Interviewer: The target is a metalloendopeptidase from Osteoglossocephalai.

Target sequence: MDPALILGLLSMAVRSCASPVQNSPAVDGGQAGIKRQFAEQLLGLRDVTAMDKILETNSWRGGHARLPLREGDIAQLPGTGPRSAIACPGNSCLWPKAVDGFVYVPYRLSPEYVDMDRITIELGILDISSRTCVKFVPRTHEDDFLDIQPHSGCWSYLGRTGGAQTLSLQSPGCMWSGVVSHELMHALGFVHEQSRSDRNRYVTIKWENIVEGQEHNFKKYETNNLKTPYDYGSIMHYGRYAFSEDGDPTIVPKPDPRTPIGQRDGPSATDLHKINLLYNCGEQRLSSVSSFSGHSAQWSTIALDTQPLSTLIW

Starting minibinder: SEDEEEKEFKKKAFKKLMKQMKKVYMRFKKIKAKGSENAEEELKKAVKEFKKAEKEAFDFLFN

Computed backbone of the complex, before any changes:
């Protein structure tokens, strides 16, 4: 176990005990805030999601971070404008499919990551690679790759940008496999779930509860929803209090406002299904079923066998 | 004081969760070094155990 990871997690635990999210006296008013927090925890409305952790981590980046982020964790390429990174003519933002039907996404892990961090990152990778045709593989000489770095914050570009593209996973703040999978899904071309063009059928945005000047983080996109249902449990869904000014909900599901939104465990079944649809993994499966079946039987060797365990053990 | 006692209790509980995660990490190292014919099933079990410990640590820290 890396002592730095332990100290980081202990520091966060102490802050949670000593300074709970509603430990702001002026905001909570004391007793009323505590009772509301307790009731919300009992109903599961206060469960921290992967996106909640990302937003918390990214709030400490400093106000003038070098790279502005959209929706809390999406970086934009310089000079392309806000919507150009999302609009991908002719699938130019998708990672290419190889002749064997798999989609190989090369990546590099910074040598600065300690062993525990490397395992966490590789488990986030595995959550996608073991259940889709998208295979994250260690980079050798590929021009297009994910450069996974322990920079400040958790963030990614949207889709394949061409060349080396940074995917930031701060240690320790981002060292959760669900956070890793979340950022990897951005790199595959997925926006946040509540940014779907049809989101108004499923959630209400409480604009009055959003931090002033942050309303742009709730804009809808013209999305290809792949004929998939709205997924309240998507790893890509905001939590209930994302960008909240005073601790009131900013997103309320409907018809039942108590429906849980977001989670932290990893890609949902629908998240994985959307990946498989976007990258046509079913077509690969039809033409190479026997190799894909053998691939699933060798799941553990592919996920960890593409790198010597000596790089994980150190 | 009550605050200091609660902080010490949470610190001890967190250390126990981190010990469990380290145990599973050491299992990953052993499985790969061993190279046995059962490595795939052993690895799948280790992944599940790590994910369970991670979820418990996350829940403890942030819920």
């Amino acid at each position: 176990m890396d002592p730095a990871l332990i100290l980081g997690l202990l520091s966060m635990a102490v802050r949670s005990c000593a300074s709970p999210v509603q430990n702001s006296p002026a905001v909570d008013g004391g007793q009323a805030g505590i009772k509301r927090q307790f009731a919300e925890q009992l109903l599961g409305l206060r469960d921290v999601t992967a996106m909640d952790k990302i937003l918390e981590t990214n709030s400490w980046r400093g106000g003038h971070a070098r790279l502005p982020l959209r929706e809390g964790d999406i970086a934009q390429l310089p000079g392309t404008g806000p919507r150009s990174a999302i609009a991908c003519p002719g699938n130019s933002c998708l990672w290419p499919k190889a002749v064997d039907g798999f989609v190989y996404v090369p990546y590099r892990l910074s040598p600065e990551y300690v062993d525990m961090d490397r395992i966490t990152i590789e488990l986030g990778i595995l959550d996608i690679s073991s259940r889709t045709c998208v295979k994250f593989v260690p980079r050798t000489h590929e021009d297009d790759f994910l450069d996974i770095q322990p920079h400040s914050g958790c963030w990614s570009y949207l889709g394949r940008t061409g060349g080396a593209q940074t995917l930031s996973l701060q240690s320790p703040g981002c060292m959760w496999s669900g956070v890793v999978s979340h950022e990897l899904m951005h790199a595959l071309g997925f926006v946040h779930e509540q940014s779907r063009s049809d989101r108004n059928r499923y959630v209400t945005i409480k604009w009055e509860n959003i931090v002033e000047g942050q309303e742009h983080n709730f804009k809808k996109y013209e999305t290809n929803n792949l004929k998939t249902p709205y997924d309240y449990g998507s790893i890509m869904h905001y939590g209930r209090y994302a960008f909240s000014e005073d601790g009131d909900p900013t997103i309320v599901p409907k018809p039942d406002p108590r429906t849980p939104i977001g989670q932290r465990d990893g890609p949902s079944a629908t998240d994985l299904h959307k990946i498989n649809l976007l990258y046509n993994c079913g077509e690969q499966r039809l033409s190479s079923v026997s190799s894909f079946s053998g691939h699933s039987a060798q799941w553990s060797t592919i996920a960890l066998d593409t790198q010597p365990l000596s790089t994980l053990i150190w | 004081s009550e605050d200091e006692e609660e902080k010490e209790f949470k610190k001890k509980a967190f250390k126990k969760l981190m010990k469990q995660m380290k145990k599973v990490y050491m299992r990953f190292k052993k499985i790969k070094a061993k190279g046995s014919e059962n490595a795939e099933e052993e690895l799948k079990k280790a992944v599940k155990e790590f994910k369970k410990a991670e979820k418990e640590a996350f829940d403890f820290l942030f819920n």

Designer: Every structure and change in binding described here is computed, not measured.

Interviewer: With E40R/E54D, is binding tightened or loosened?

Designer: Loosened, the prediction says. Binder Glu40 only grazes the target, whereas Glu54 rests against target Trp176 and hydrogen-bonds to target Ser177. The shorter aspartate may not reach, but the variant has no reliable pose, and either mutation could be responsible.

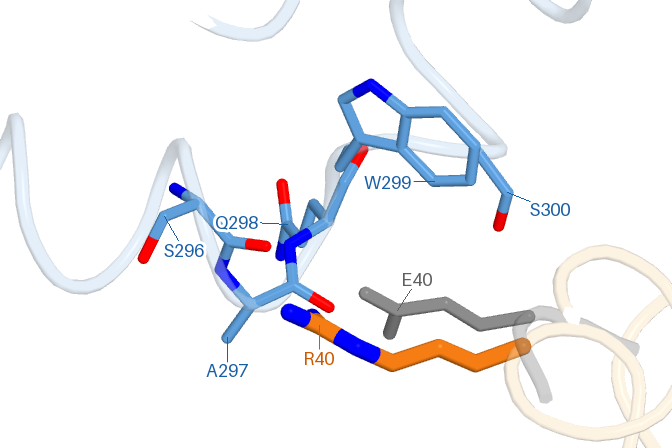
E40R near target Ser296 and Trp299, with the old side chain gray, the new one orange and target residues blue. Dashes in these pictures mark polar contacts in a single prediction; some don't hold up in repeat predictions, and the text doesn't count them.

Interviewer: True or false: D3E would outperform the starting design.

Designer: True, it is predicted to bind better, and it becomes the reference, the design that further mutations build on. Neither side chain touches the target steadily, so the contacts don't explain the gain.

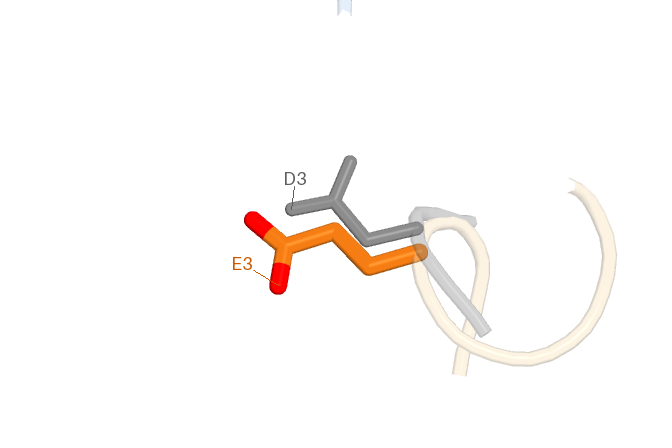
D3E, with no target residue close enough to draw.

Interviewer: Were the binder to carry E6D/K10Y, how would it fare?

Designer: Likely far worse than the reference. Neither original residue holds a steady target contact, and the variant's placement is uncertain. Aspartate suits helices less than glutamate does, which might unsettle the binder's first helix.

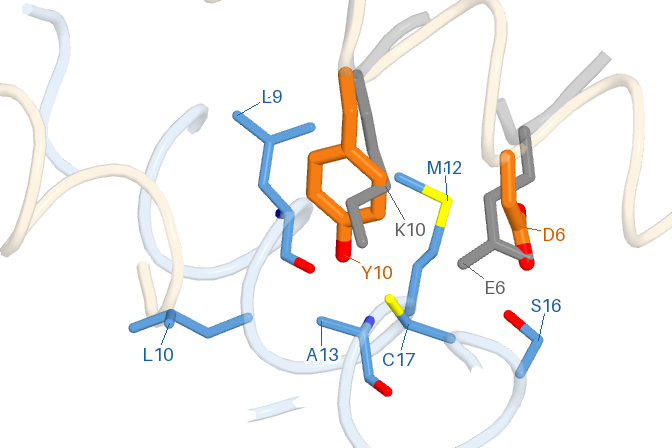
E6D/K10Y with target Leu9, Leu10 and Ala13.

Interviewer: Does K10L/A13V tighten or loosen binding?

Designer: It is expected to loosen it greatly. Binder Lys10 and Ala13 have no lasting hold on the target, and no trustworthy pose emerges with these greasier replacements, so the cause is unclear.

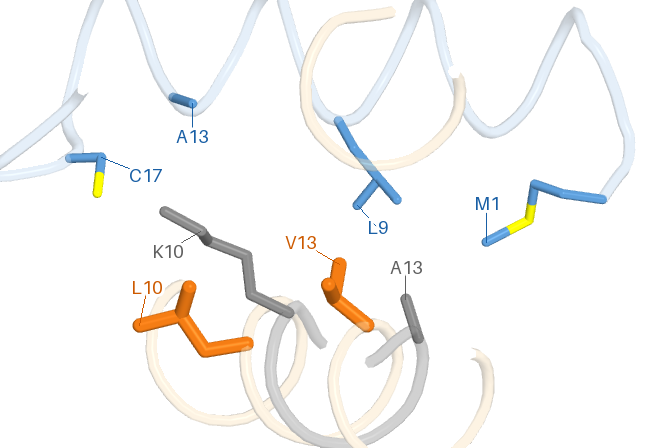
K10L/A13V with target Met1, Leu9 and Cys17.

Interviewer: True or false: V47L would beat the reference.

Designer: False, the two are predicted to tie, so valine stays. Binder Val47, in the second helix, leans on target Leu123. In a shifted pose, binder Leu47 and Leu43 meet target Leu309, while binder Lys44 leaves target Trp299. It looks like an even trade of nonpolar contacts.

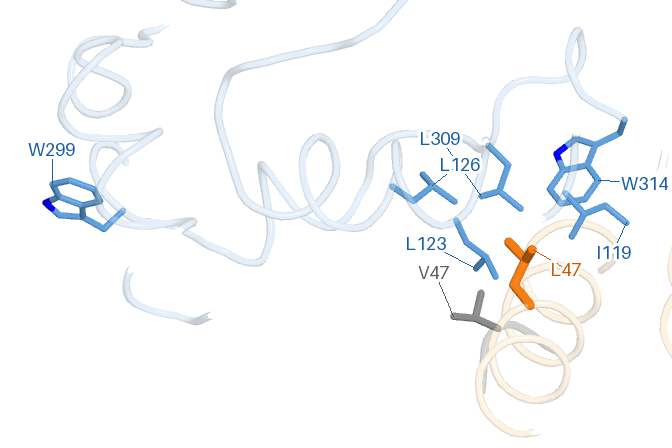
V47L with target Leu123, Trp299 and Leu309.

Interviewer: How would a binder carrying K32N fare?

Designer: Likely on par with the reference, which stays. Binder Lys32 lies against target Leu304 and Asp305, while asparagine finds no steady partner. The pose moves and binder Lys44 parts from target Trp299, suggesting that these contacts are dispensable.

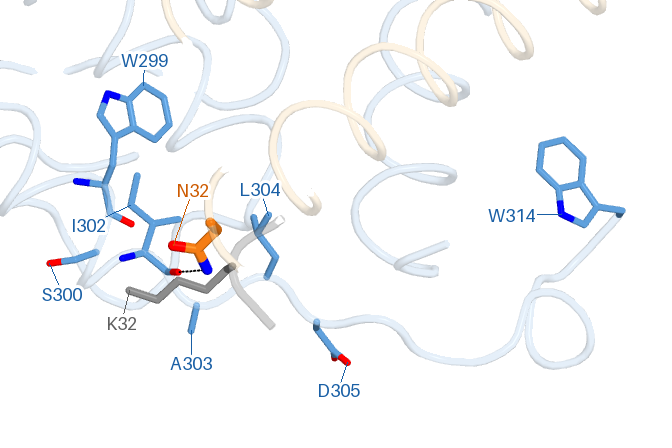
K32N with target Leu304 and Asp305.

Interviewer: With F50L/D59W, is binding tighter or looser?

Designer: Looser, as modelled. Binder Phe50 covers a hydrophobic patch of target Met116, Ile119 and Leu123, and binder Asp59 forms a salt bridge with target Arg264. Leucine offers less surface and tryptophan has no charge, but without a dependable pose or separate variants, neither can be singled out.

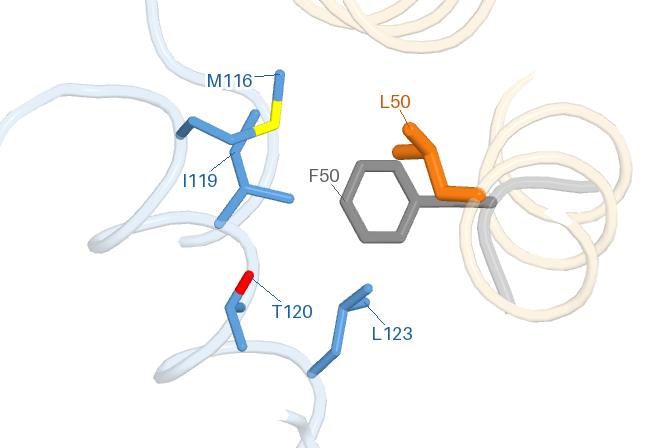
F50L with target Met116, Ile119 and Leu123.

Interviewer: True or false: E54I/F58N would outperform the reference.

Designer: False, it is predicted to fall far short. Isoleucine cannot make binder Glu54's hydrogen bonds to target Ser177. Asparagine lacks the ring that binder Phe58 sets among target Val48, Lys53, Trp176 and Arg264. Both losses could matter, though the new arrangement is unresolved.

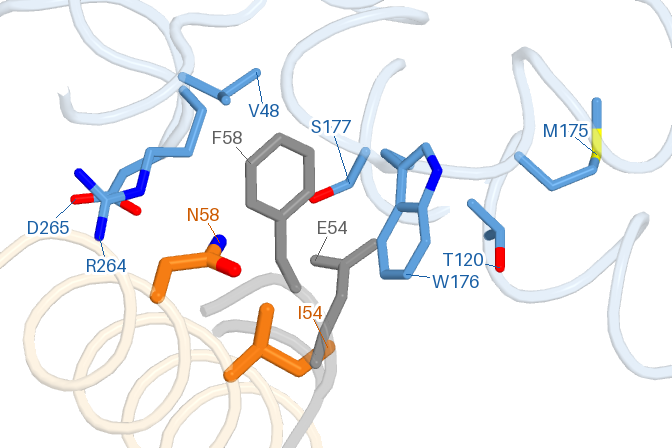
E54I/F58N with target Val48, Trp176, Ser177 and Arg264.

Interviewer: Were it to carry E40I/E54A, how would it compare?

Designer: Likely far worse, with no clear way of sitting on the target. Binder position 40 is peripheral, while alanine at 54 gives up the side-chain bonds to target Ser177. Each design replacing binder Glu54 suffers, which points to that residue, although a second mutation always accompanies it.

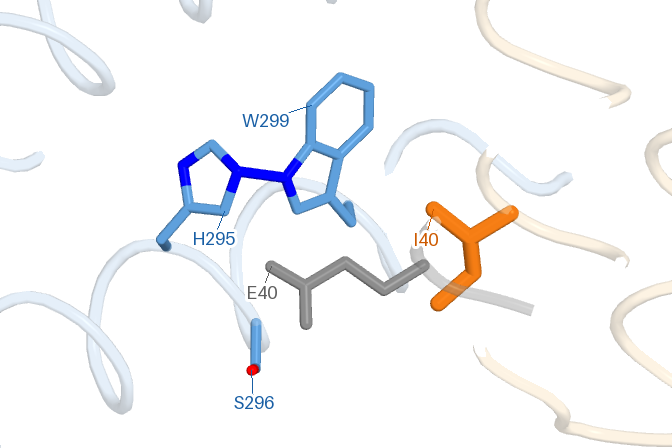
E40I with target His295, Ser296 and Trp299.

Interviewer: Is binding tightened or loosened by K55R/F58Q?

Designer: Loosened, going by the prediction. Binder Lys55 pairs with target Asp265, close to the like charge of target Arg264. Arginine keeps the positive charge, so losing binder Phe58's ring is the more tempting explanation, but the mutations come together and the pose is uncertain.

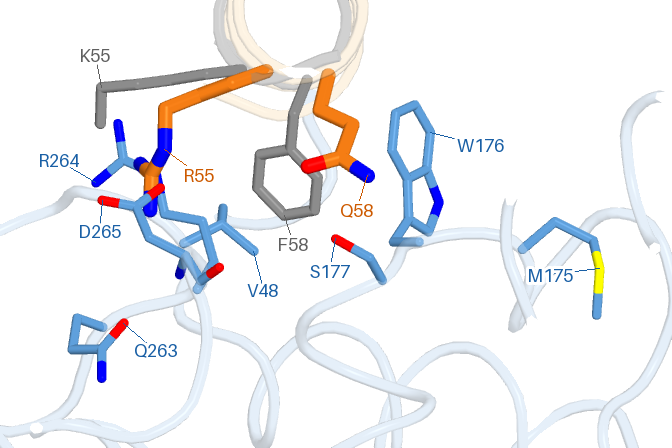
K55R/F58Q with target Trp176, Arg264 and Asp265.

Interviewer: True or false: L61I would bind better than the reference.

Designer: False, it is expected to underperform. Binder Leu61, at the end of the second helix, touches target Trp176. Isoleucine branches nearer the backbone, which may suit the helix or that contact less, though no reliable pose confirms it.

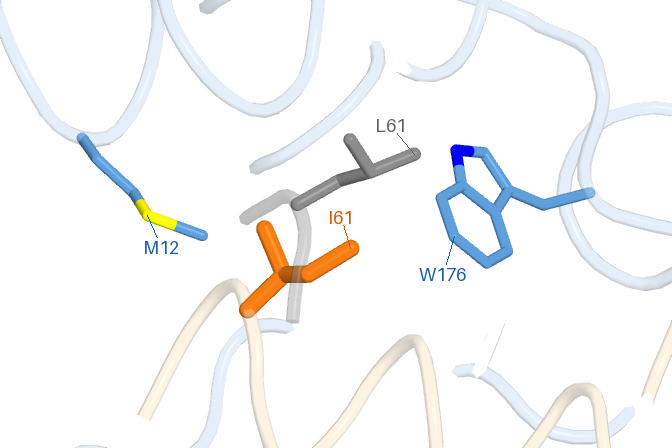
L61I with target Met12 and Trp176.

Interviewer: And how would L61F fare?

Designer: Likely worse than the reference. The variant cannot be placed with confidence, but a bulky ring may be harder than leucine to fit beside target Trp176.

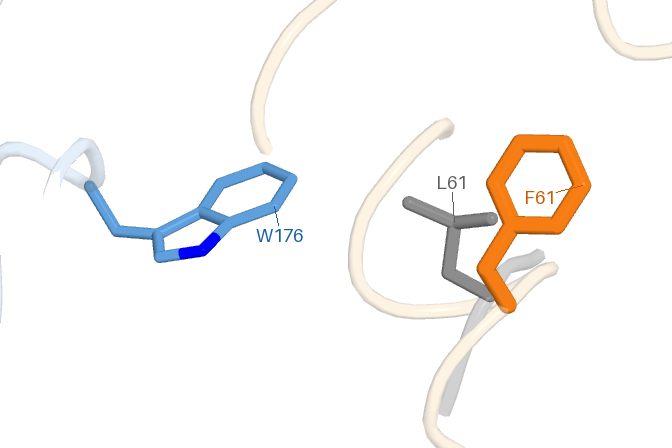
L61F with target Trp176.

Interviewer: With F28M/V47H, does binding tighten or loosen?

Designer: It tightens greatly in the prediction, and both mutations join D3E in the reference. Binder Phe28 touches target Ile119, whereas Met28 reaches target Leu309. At binder position 47, valine's contact with target Leu123 gives way to histidine lying against target Leu126 and hydrogen-bonding to target Asp127, a bond valine's side chain cannot make.

The pose also shifts: binder Tyr25 swaps its hydrogen bond from target Asp115 to Glu122 and gains contact with target Leu123 and Leu309. The benefit could come from either mutation or from this resettling.

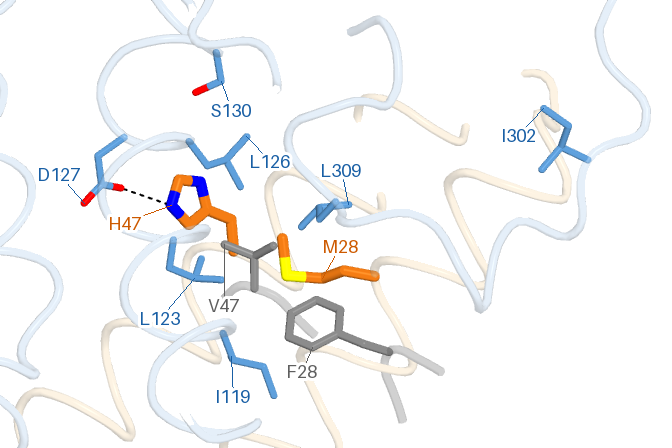
F28M/V47H with target Ile119, Leu126, Asp127 and Leu309.

Interviewer: True or false: D59Q/L61S would outperform this reference.

Designer: True, by the prediction, and both are carried forward. Binder Gln59 gives up the salt bridge to target Arg264. Binder Ser61 still touches target Trp176 but loses leucine's contact with target Ala13. As the pose adjusts, binder Tyr25 and Met28 leave target Leu309, and binder Lys32 leaves target Leu312. These losses don't account for the improvement.

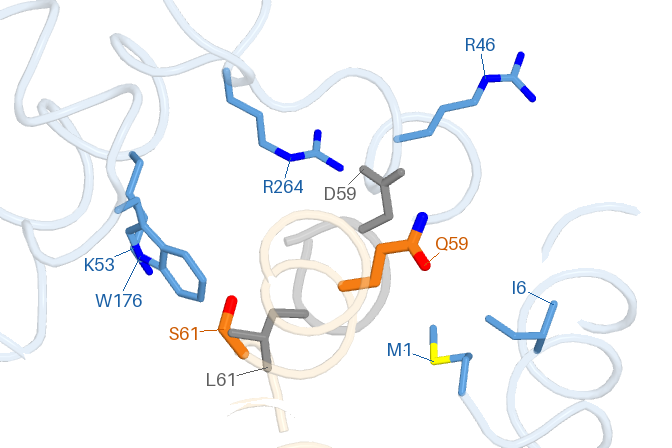
D59Q/L61S with target Trp176 and Arg264.

Interviewer: Were the binder to carry F58Y, how would it do?

Designer: Likely about the same, so phenylalanine stays. Tyrosine meets the same target residues, Val48, Lys53, Trp176 and Arg264, suggesting that the shared ring is what counts. In a shifted pose, binder Tyr25 and Met28 regain target Leu309 and binder Lys29 hydrogen-bonds to the backbone of target Asp305, with no evident benefit.

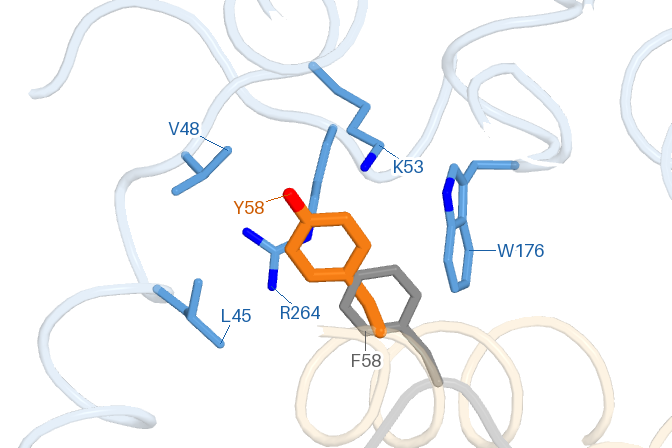
F58Y with target Val48, Lys53, Trp176 and Arg264.

Interviewer: With M18I/M28S, is binding tightened or loosened?

Designer: Greatly loosened, as computed. Binder position 18 keeps touching target Met116, but the pose moves and binder Met21 loses that same partner. Binder Met28 rests on target Trp314, while the small, polar serine has no steady contact. Reduced hydrophobic packing is a plausible cause, with each mutation's share unknown.

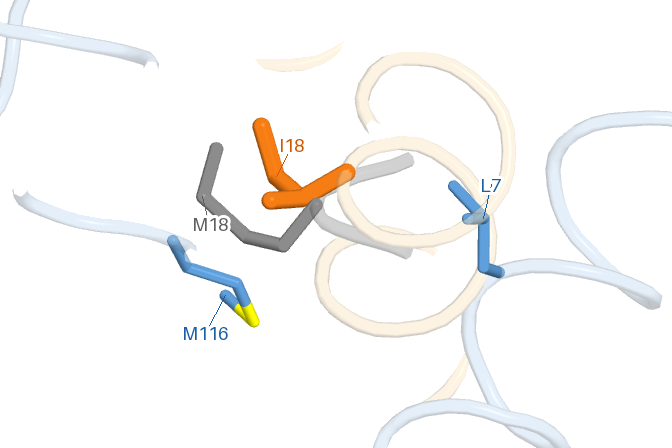
M18I with target Leu7 and Met116.

Interviewer: Which design comes out best overall?

Designer: The one carrying D3E/F28M/V47H/D59Q/L61S. It is predicted to bind far better than the start, with a confidently modelled interface.

Its sequence: SEEEEEKEFKKKAFKKLMKQMKKVYMRMKKIKAKGSENAEEELKKAHKEFKKAEKEAFQFSFN

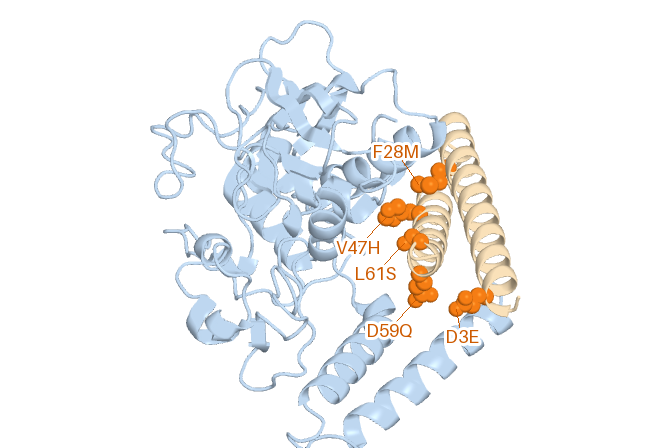
The final complex, with the target pale blue, the binder pale orange and side chains that differ from the start as orange spheres.

Interviewer: What does this target want from a binder?

Designer: The predictions favor hydrophobic cover for target Met116, Ile119 and Leu123, supplied by binder Met18, Met21, Tyr25 and Phe50, with binder Met28 against target Trp314. They also favor partners for the nearby acids: binder Lys22, Lys51 and Lys55 pair with target Asp115, Asp127 and Asp265 respectively, while binder Tyr25 and His47 hydrogen-bond to target Glu122 and Asp127. Around target Trp176 and Ser177, they favor glutamate at binder position 54 and an aromatic ring at 58.

The salt bridge from binder position 59 appears dispensable, and serine serves at 61 alongside Gln59, whereas isoleucine and phenylalanine at 61 are disfavored. On the evidence of paired mutations only, the predictions also discourage replacing binder Glu54, removing the rings at 50 or 58, shrinking 28 to serine, or making the area around binder Lys10 more hydrophobic.